# Fitting a nanobody to a putative pre-16S rRNA nuclease

How does a binder grip a greasy patch that is surrounded by charges? This site on a putative pre-16S rRNA nuclease from Actinomycetota mixes hydrophobic side chains with arginines, aspartates and glutamates. Covering the hydrophobic groups is generally favorable, but stripping water from a charge is costly unless a polar partner takes its place.

Target sequence: MQRGRRLAFDFGDVRIGVAVCDPDGILASPLITLKTSDRNLLHSLQSLLSEYEPIAIYIGKPSNMDGSAGSAVDKAEGFRHLMATITDAPISFIDERMSTVSAARSMRESGVSAKDAKSRIDQAAAVAILEFALAIEKNQR

Starting nanobody: QLQLVESGGGLVQAGGSMRLSCAASRNSGIFAMGWHRQAPGKQRELVAKIADSRTYYADSVKGRFTISRDNTKNTVYLQMNSLKVEDTAVYYCAADLISSNYDYWGQGTQVTVSS

Co-folded model of the target and the binder:
């Protein structure tokens, strides 16, 4: 595997969960949760990219998106296009079907309180997306 | 500049235990810390790594070694139990900074396991 950090995003209508890995691609960790409607979202994304300098970006492809933003454009695809304007790193979608069990298990093991659970669930989903993406990279070549 | 200071190495009998320590000169900006080892004539290998609350162990040490971190002292530990002769190596502490894709390394500490 190429050495360098990766970022993964669990994109949703309200919140975006973010995960990061070590440069060896061994440990995926929760990082932060962003608000999707934050007027400063672009600046926050630029700051993350500047700080972590990822060599690849993974976005969870949701199985159930409310398509209210227009028939031709998925909201997750809109997010991918936004990211492409602020980084040259390759951007790939990851099937979210593998993420849900790991997210729930990780939250229970961490002891996260119920009132924080939504933000932590989003970050844990981003970790699961990143873990799956890293497994794909390790199986390539 | 980040500096890593290792301690705790030495001679131990097979089946024994030893704890390595690595103190970082600062806390901020460290993403992950870990231990690598290099036996004579072999390539350096990752033994254990910790990032936040997540841990990794090489297959050869799982169940025998435990990595932990004291965030208040910027220190990472490697508890090594049930030591084997094949665990003999120079053990290096390493750290990954948040804003960098390259490693920082300690000077290494010798661990020798006698039969």
């Amino acid at each position: 595997m190429q050495r360098g950090r990766r970022l993964a995003f669990d994109f949703g209508d309200v919140r975006i969960g973010v995960a990061v890995c070590d440069p060896d691609g061994i440990l995926a960790s929760p990082l932060i949760t962003l608000k999707t409607s934050d007027r400063n979202l672009l600046h926050s994304l630029q700051s993350l990219l500047s700080e972590y300098e990822p060599i690849a970006i993974y976005i969870g492809k949701p199985s159930n998106m409310d398509g209210s933003a227009g028939s031709a454009v998925d909201k997750a695809e809109g997010f991918r296009h936004l990211m492409a304007t602020i980084t040259d790193a390759p951007i790939s979608f990851i099937d979210e079907r593998m993420s849900t069990v790991s997210a729930a298990r990780s939250m229970r093991e961490s002891g996260v309180s119920a009132k924080d659970a939504k933000s932590r669930i989003d970050q844990a989903a981003a970790v699961a997306i990143l873990e799956f993406a890293l497994a794909i990279e390790k199986n390539q070549r | 500049q980040l500096q890593l200071v290792e301690s705790g190495g030495g001679l131990v009998q097979a089946g024994g235990s030893m704890r390595l320590s690595c103190a970082a000169s600062r806390n901020s900006g460290i993403f992950a810390m870990g231990w690598h080892r290099q036996a004579p004539g072999k390539q350096r290998e990752l033994v254990a790594k910790i990032a936040d609350s997540r841990t990794y162990y090489a297959d050869s040490v799982k169940g025998r070694f435990t990595i932990s971190r004291d965030n208040t002292k910027n220190t990472v530990y490697l508890q090594m139990n049930s030591l084997k002769v094949e665990d003999t190596a120079v053990y290096y502490c390493a750290a990954d900074l948040i804003s960098s894709n390259y490693d920082y390394w300690g000077q290494g500490t010798q661990v020798t396991v006698s039969s």

Every structure and every effect on binding described here was computed, not measured. Residues are numbered sequentially along each chain, without an antibody scheme.

The 115-residue nanobody met the site with all three binding loops, CDR1, CDR2 and CDR3. A script made each candidate by mutating the current lead, which at first was the starting design.

## Candidate 1: D96W, I98Y, N101W

Three CDR3 residues became aromatic. The binder's Asp96 had formed a salt bridge with target Arg3, while its Ile98 lay against target Glu51 and Tyr52 and its Asn101 hydrogen-bonded to target Arg3 and Arg5.

Predicted binding after these mutations was reduced. No reliable binding pose emerged, though trading polar contacts for bulky rings was a plausible cause.

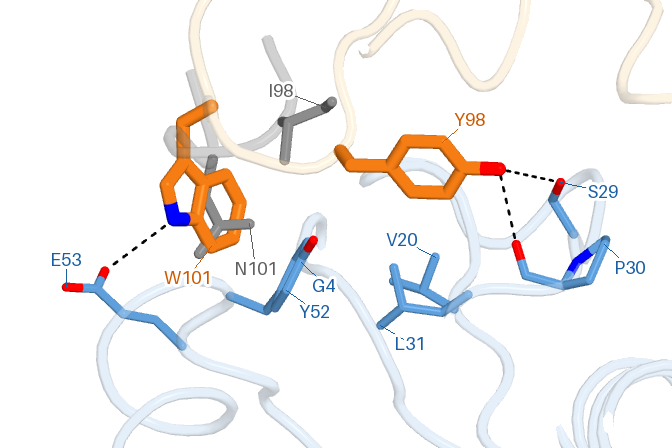
N101W and I98Y near target Gly4, Val20 and Tyr52, with old side chains in gray, new ones in orange and target residues in blue. Here and below, any dashes link polar atoms that lie close in one sampled model; the text counts only contacts that most of the models share.

## Candidate 2: F31P, I50V, S100F

Binder Phe31 had covered target Val20, Cys21 and Asp22. Binder Ile50 only grazed target Leu27, and the backbone of binder Ser100 hydrogen-bonded to target Arg5.

This was predicted to be a far poorer binder than the current lead. Its placement was uncertain, but proline may have both removed aromatic packing and bent CDR1.

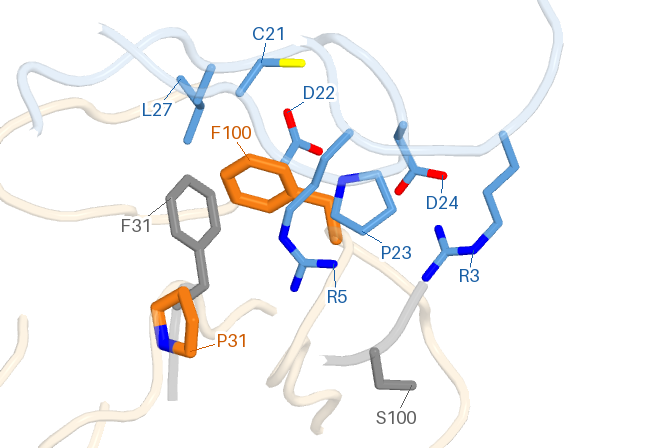
S100F and F31P, overlaid on the earlier design's pose, near target Arg5, Cys21 and Asp22.

## Candidate 3: L97E, S100F

The binder's Leu97 and Ser100 both held target Arg5 through backbone hydrogen bonds.

With these mutations introduced, the computed verdict was impaired binding, and the new contacts were unresolved. Glutamate near arginine looks attractive, but a backbone contact does not mean that the side chain points toward the same partner.

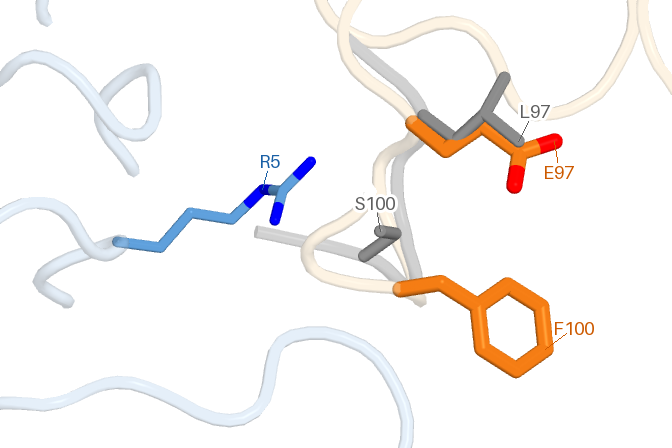
S100F and L97E, superimposed on the earlier design's pose, beside target Arg5.

## Candidate 4: F31L, D96E, L97G

Binder Phe31, resting on target Val20 through Asp22, lost its ring. Binder Asp96, paired with target Arg3, grew by one carbon, and binder Leu97, backbone-bonded to target Arg5, lost its side chain.

The computational call was much worse, with no dependable pose. Thinner packing, a displaced charge or a looser loop could each have contributed.

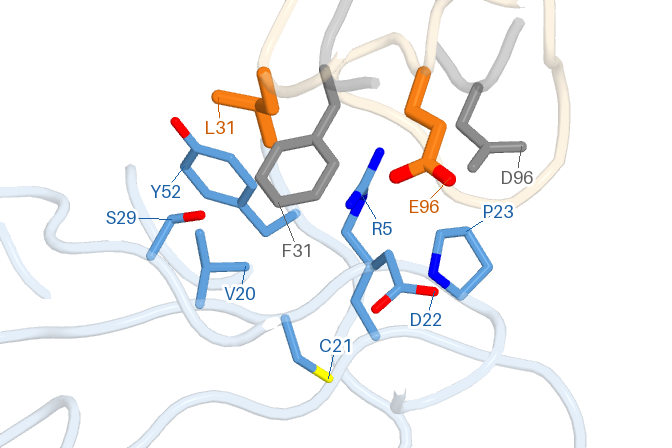
F31L and D96E among target Arg5, Val20, Asp22 and Pro23.

## Candidate 5: T55V, D96W, S100E

Binder Thr55 had only brushed target Leu27. In CDR3, Asp96 lay against target Pro23 and paired with target Arg3, while Ser100 offered its backbone to target Arg5.

Modelled binding was worse than that of the current lead, and the complex was poorly defined. Removing Asp96 might have eased repulsion from target Asp22 and Asp24, but it also sacrificed a salt bridge.

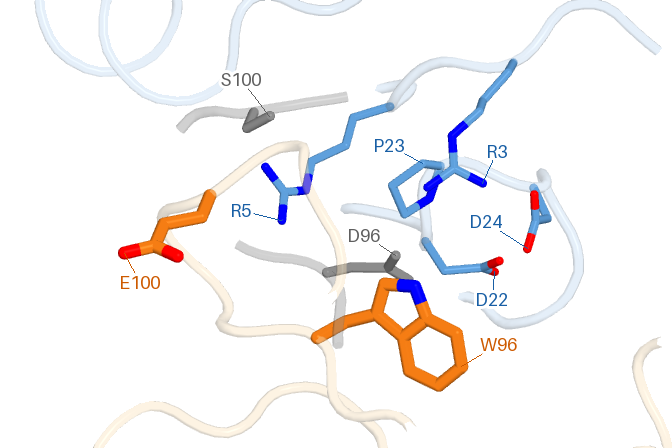
D96W and S100E near target Arg3, Arg5 and Asp22 through Asp24.

## Candidate 6: A51F, S100Y

Two small binder residues gained rings: Ala51, which touched target Leu27, and Ser100, whose backbone bonded to target Arg5.

Binding was predicted to fall. Without a trustworthy pose, crowding in CDR2 could not be told apart from a disturbance of CDR3.

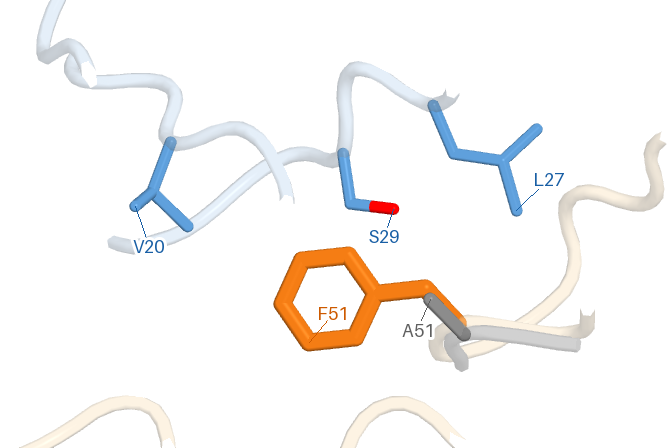
A51F beside target Val20, Leu27 and Ser29.

## Candidate 7: S99F, S100N

Binder Ser99 made only glancing contact with target Arg5 and Glu51. Its neighbor Ser100 held that arginine through the backbone.

The result was expected to bind more poorly than the current lead. Its contacts could not be assigned, but this stretch of CDR3 may need small residues to turn comfortably.

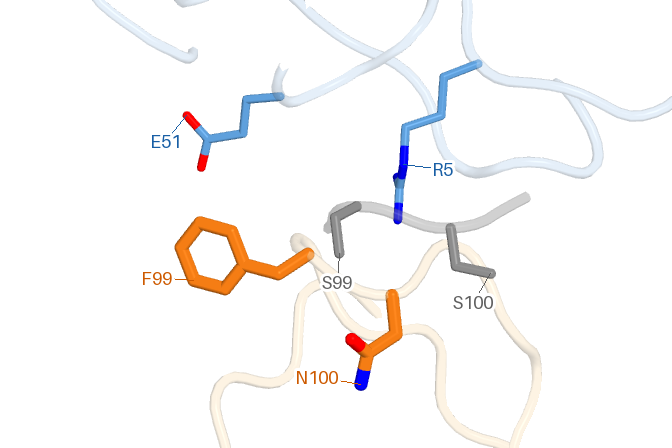
S99F and S100N near target Arg5 and Glu51.

## Candidate 8: F31L, D96E

These conservative mutations altered binder Phe31, on target Val20 through Asp22, and binder Asp96, beside target Arg3 and Pro23.

With both in place, the predicted verdict was severe impairment, and no convincing pose appeared. The pair was thus enough for a large loss without candidate 4's L97G, suggesting that shape mattered even when hydrophobicity and charge were preserved.

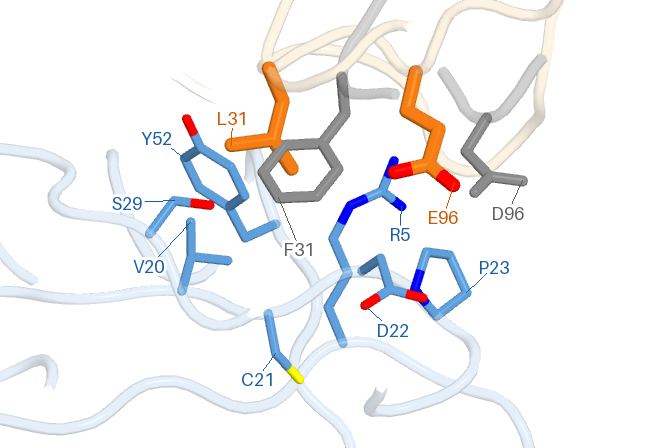
F31L and D96E with target Arg5 and Val20 through Pro23.

## Candidate 9: D103E

Binder Asp103 formed a salt bridge with target Arg3. Glutamate kept the charge and lengthened its reach.

The call on predicted binding was worse. Although the new geometry was uncertain, this single mutation suggested that the carboxylate's position mattered as well as its charge.

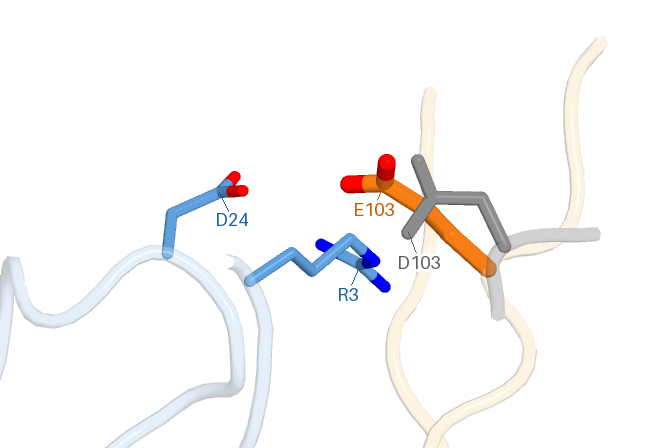
D103E near target Arg3 and Asp24.

## Candidate 10: R54K, D96E

Binder Arg54 hydrogen-bonded to the backbone of target Ala28 and paired with target Glu131. Binder Asp96 paired with target Arg3.

Computed binding was far worse than that of the current lead, with no settled pose. Both charges survived, so the cause may have been the longer acid, the loss of arginine's broad hydrogen-bonding head, or both.

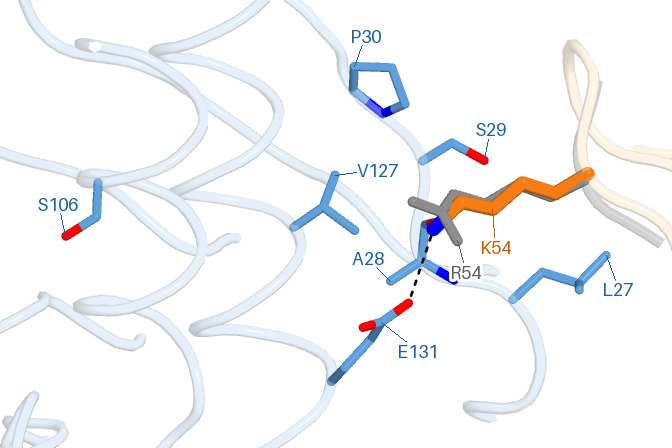
R54K near target Ala28, Val127 and Glu131.

## Candidate 11: F31G, D96M, S99H

The binder gave up the Phe31 ring over target Val20 through Asp22 and the Asp96 charge facing target Arg3. Its Ser99, which skimmed target Arg5 and Glu51, became histidine.

Predicted binding dropped sharply. The nanobody could not be placed reliably, perhaps because a packing contact and a salt bridge disappeared together.

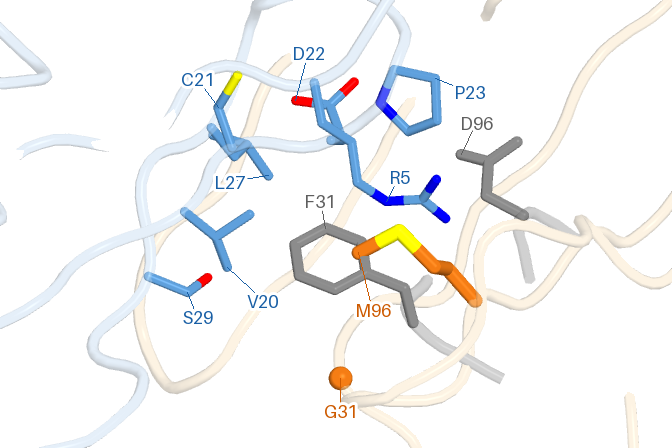
D96M and F31G near target Arg5, Val20, Asp22 and Pro23.

## Candidate 12: F31L, L97Y

Binder Phe31, lying on target Val20 through Asp22, became leucine. Binder Leu97, backbone-bonded to target Arg5, became tyrosine.

The prediction was a poorer binder than the current lead, with unclear contacts. A ring added at position 97 apparently could not stand in for the one removed at 31.

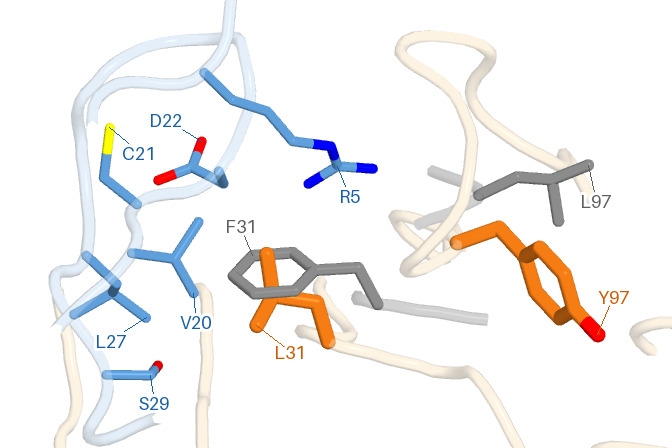
F31L and L97Y near target Arg5, Val20 and Leu27.

## Candidate 13: Y56W

In CDR2, Tyr56 rested against the target's hydrophobic pair, Ile26 and Leu27.

With tryptophan introduced, the computed verdict was impairment. No firm pose showed why, though the larger double ring may have fitted these side chains less neatly.

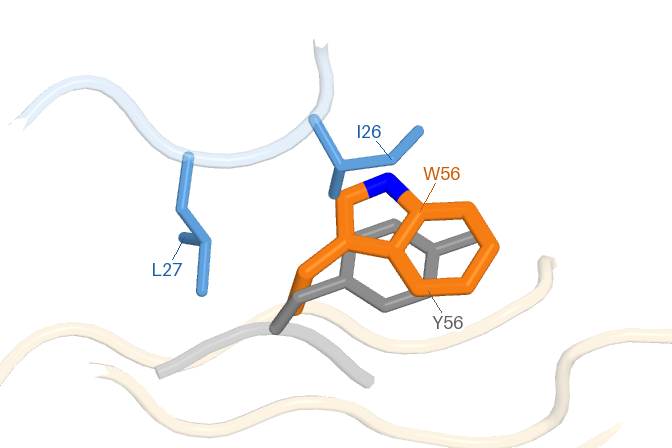
Y56W beside target Ile26 and Leu27.

## Candidate 14: S99G

Binder Ser99, in marginal contact with target Arg5 and Glu51, lost its side chain.

The computational call was better, and this candidate became the current lead.

Gly99 itself only grazed target Glu51, but contacts shifted elsewhere. Binder Asp96 switched its salt bridge from target Arg3 to Arg5 and no longer sat close to the negative charge of target Asp22. Target Ser29 gained packing from binder Phe31 and a hydrogen bond from the backbone of binder Ala51, while binder Lys49 lost its bridge to target Asp24. Glycine allows backbone angles that other residues resist, which may have let CDR3 settle more favorably.

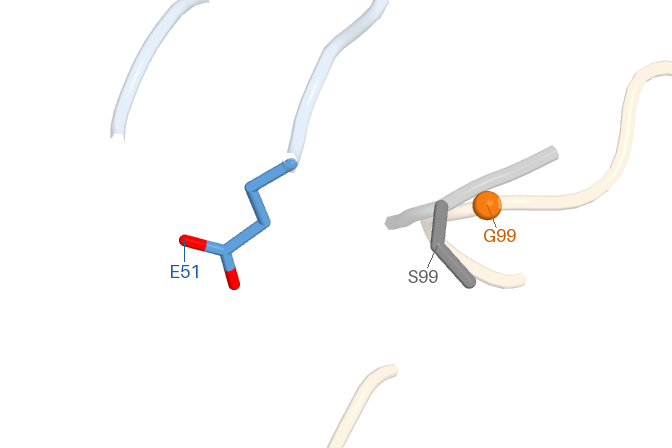
S99G near target Glu51.

## Candidate 15: F31L, R54Y

In the S99G lead, binder Phe31 touched target Val20 through Asp22 and Ser29. Binder Arg54 bonded to the backbone of target Ala28, lay against target Ser29 and Val127, and paired with target Glu131.

This was expected to be a much poorer binder than the current lead, and its pose was unreliable. Tyrosine cannot make arginine's salt bridge, which may have compounded any packing lost at position 31.

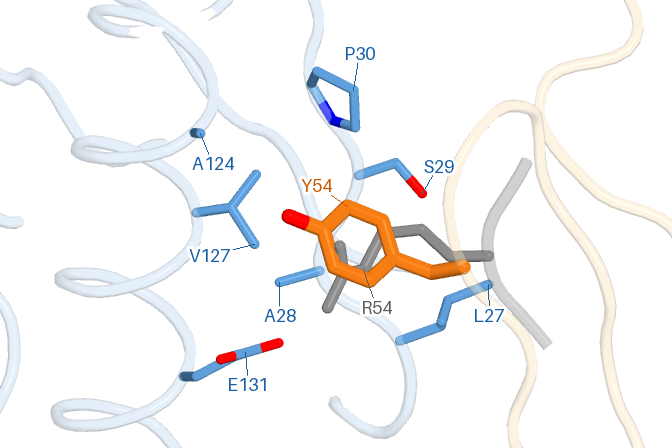
R54Y near target Ala28, Ser29, Val127 and Glu131.

## Candidate 16: D103E

This mutation returned, now alongside Gly99. Binder Asp103 still paired with target Arg3 and also lay near the like-charged target Asp24.

Predicted binding was far worse than that of the current lead. A longer side chain might have strained the bridge or approached that aspartate, but the pose was too uncertain to tell.

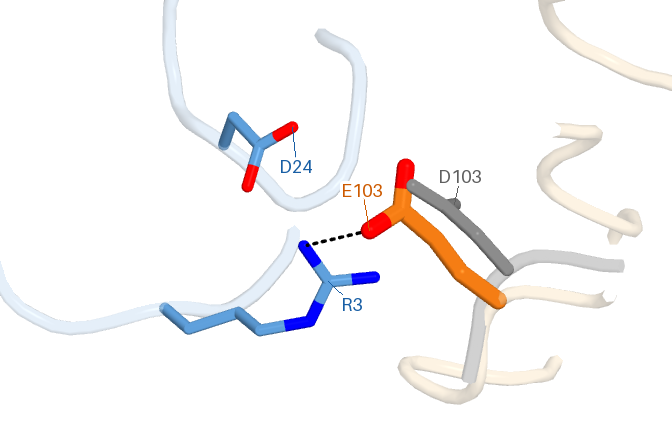
D103E with target Arg3 and Asp24.

## Candidate 17: S53D, L97I, Y102R

Binder Ser53 had no consistent target contact. In CDR3, the Leu97 backbone bonded to target Arg5, and Tyr102 just brushed target Arg3.

Predicted binding improved, and all three mutations joined S99G in the current lead.

Binder Asp53 still lacked a steady partner, Ile97 kept the backbone bond, and Arg102 remained at the fringe of target Arg3. The bond from binder Ala51 to target Ser29 disappeared. These contacts did not explain the gain.

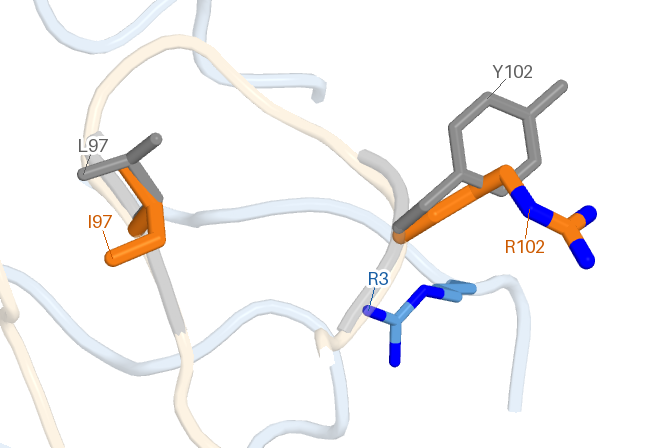
L97I and Y102R with target Arg3.

## Candidate 18: A32S, A51L

Binder Ala32 made no lasting contact with the target, while binder Ala51 touched target Leu27.

The result was predicted to be a better binder than the current lead, and both mutations were kept.

Binder Leu51 spread across target Leu27, Ala28 and Ser29, and binder Ser32 lightly touched target Asp22. Binder Asp52 gained a hydrogen bond to target Ser29, while packing was lost between binder Phe31 and that serine, and between binder Asn101 and target Arg3. Leucine may have filled spare room without the rigid bulk of candidate 6's phenylalanine, although neither was tested alone.

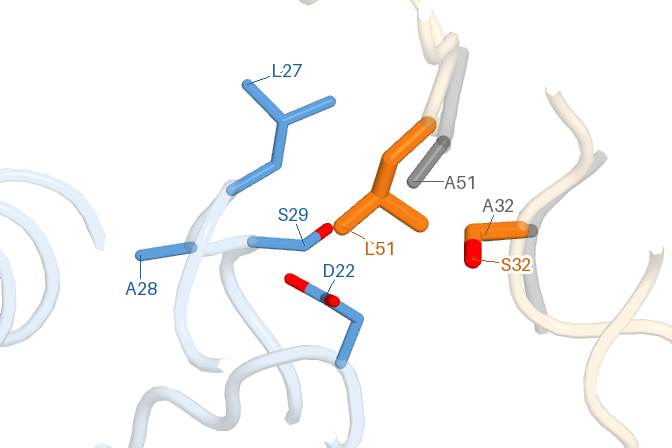
A51L and A32S near target Asp22, Leu27, Ala28 and Ser29.

## The resulting design: A32S, A51L, S53D, L97I, S99G, Y102R

Candidate 18 was the best design overall, with predicted binding far better than that of the starting nanobody.

Final sequence: QLQLVESGGGLVQAGGSMRLSCAASRNSGIFSMGWHRQAPGKQRELVAKILDDRTYYADSVKGRFTISRDNTKNTVYLQMNSLKVEDTAVYYCAADIIGSNRDYWGQGTQVTVSS

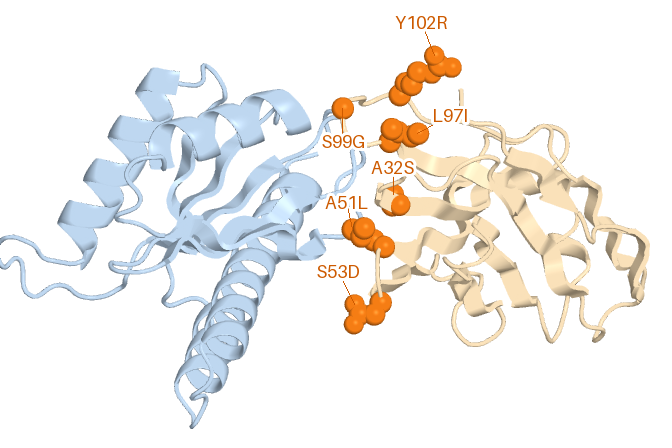
The whole final complex, with the target in pale blue, the binder in pale orange and side chains that differ from the start as orange spheres.

## What this target wants from a binder

The predictions favored a closely fitted hydrophobic center. In the confidently modelled final complex, binder Phe31 covered target Val20 through Asp22. The binder's Leu51, Tyr56, Lys49 and framework Leu46 together covered target Ile26 through Ser29. That points to phenylalanine at 31, tyrosine at 56 and probably a medium aliphatic side chain at 51.

Around that center, they favored well-placed polar partners. The binder's short acids, Asp96 and Asp103, paired with target Arg5 and Arg3 respectively, and its Lys49 paired with target Asp22. Binder Asp52 hydrogen-bonded to target Ser29, and binder Arg54 to the backbone of target Ala28. CDR3 also held the two target arginines through its backbone at 97, 100 and 101, and laid Ile98 against target Glu51 and Tyr52. Glycine at 99 was the only mutation predicted to help when tested by itself.

The clearest changes to avoid were D103E and Y56W, each unfavorable alone. Every candidate that replaced binder Phe31, Arg54, Asp96 or Ser100 also fared worse, though always with other mutations present. Overall, the predictions favored preserving the length and shape of the main contact residues, keeping extra aromatic bulk out of CDR3, and making modest adjustments beside the established contacts.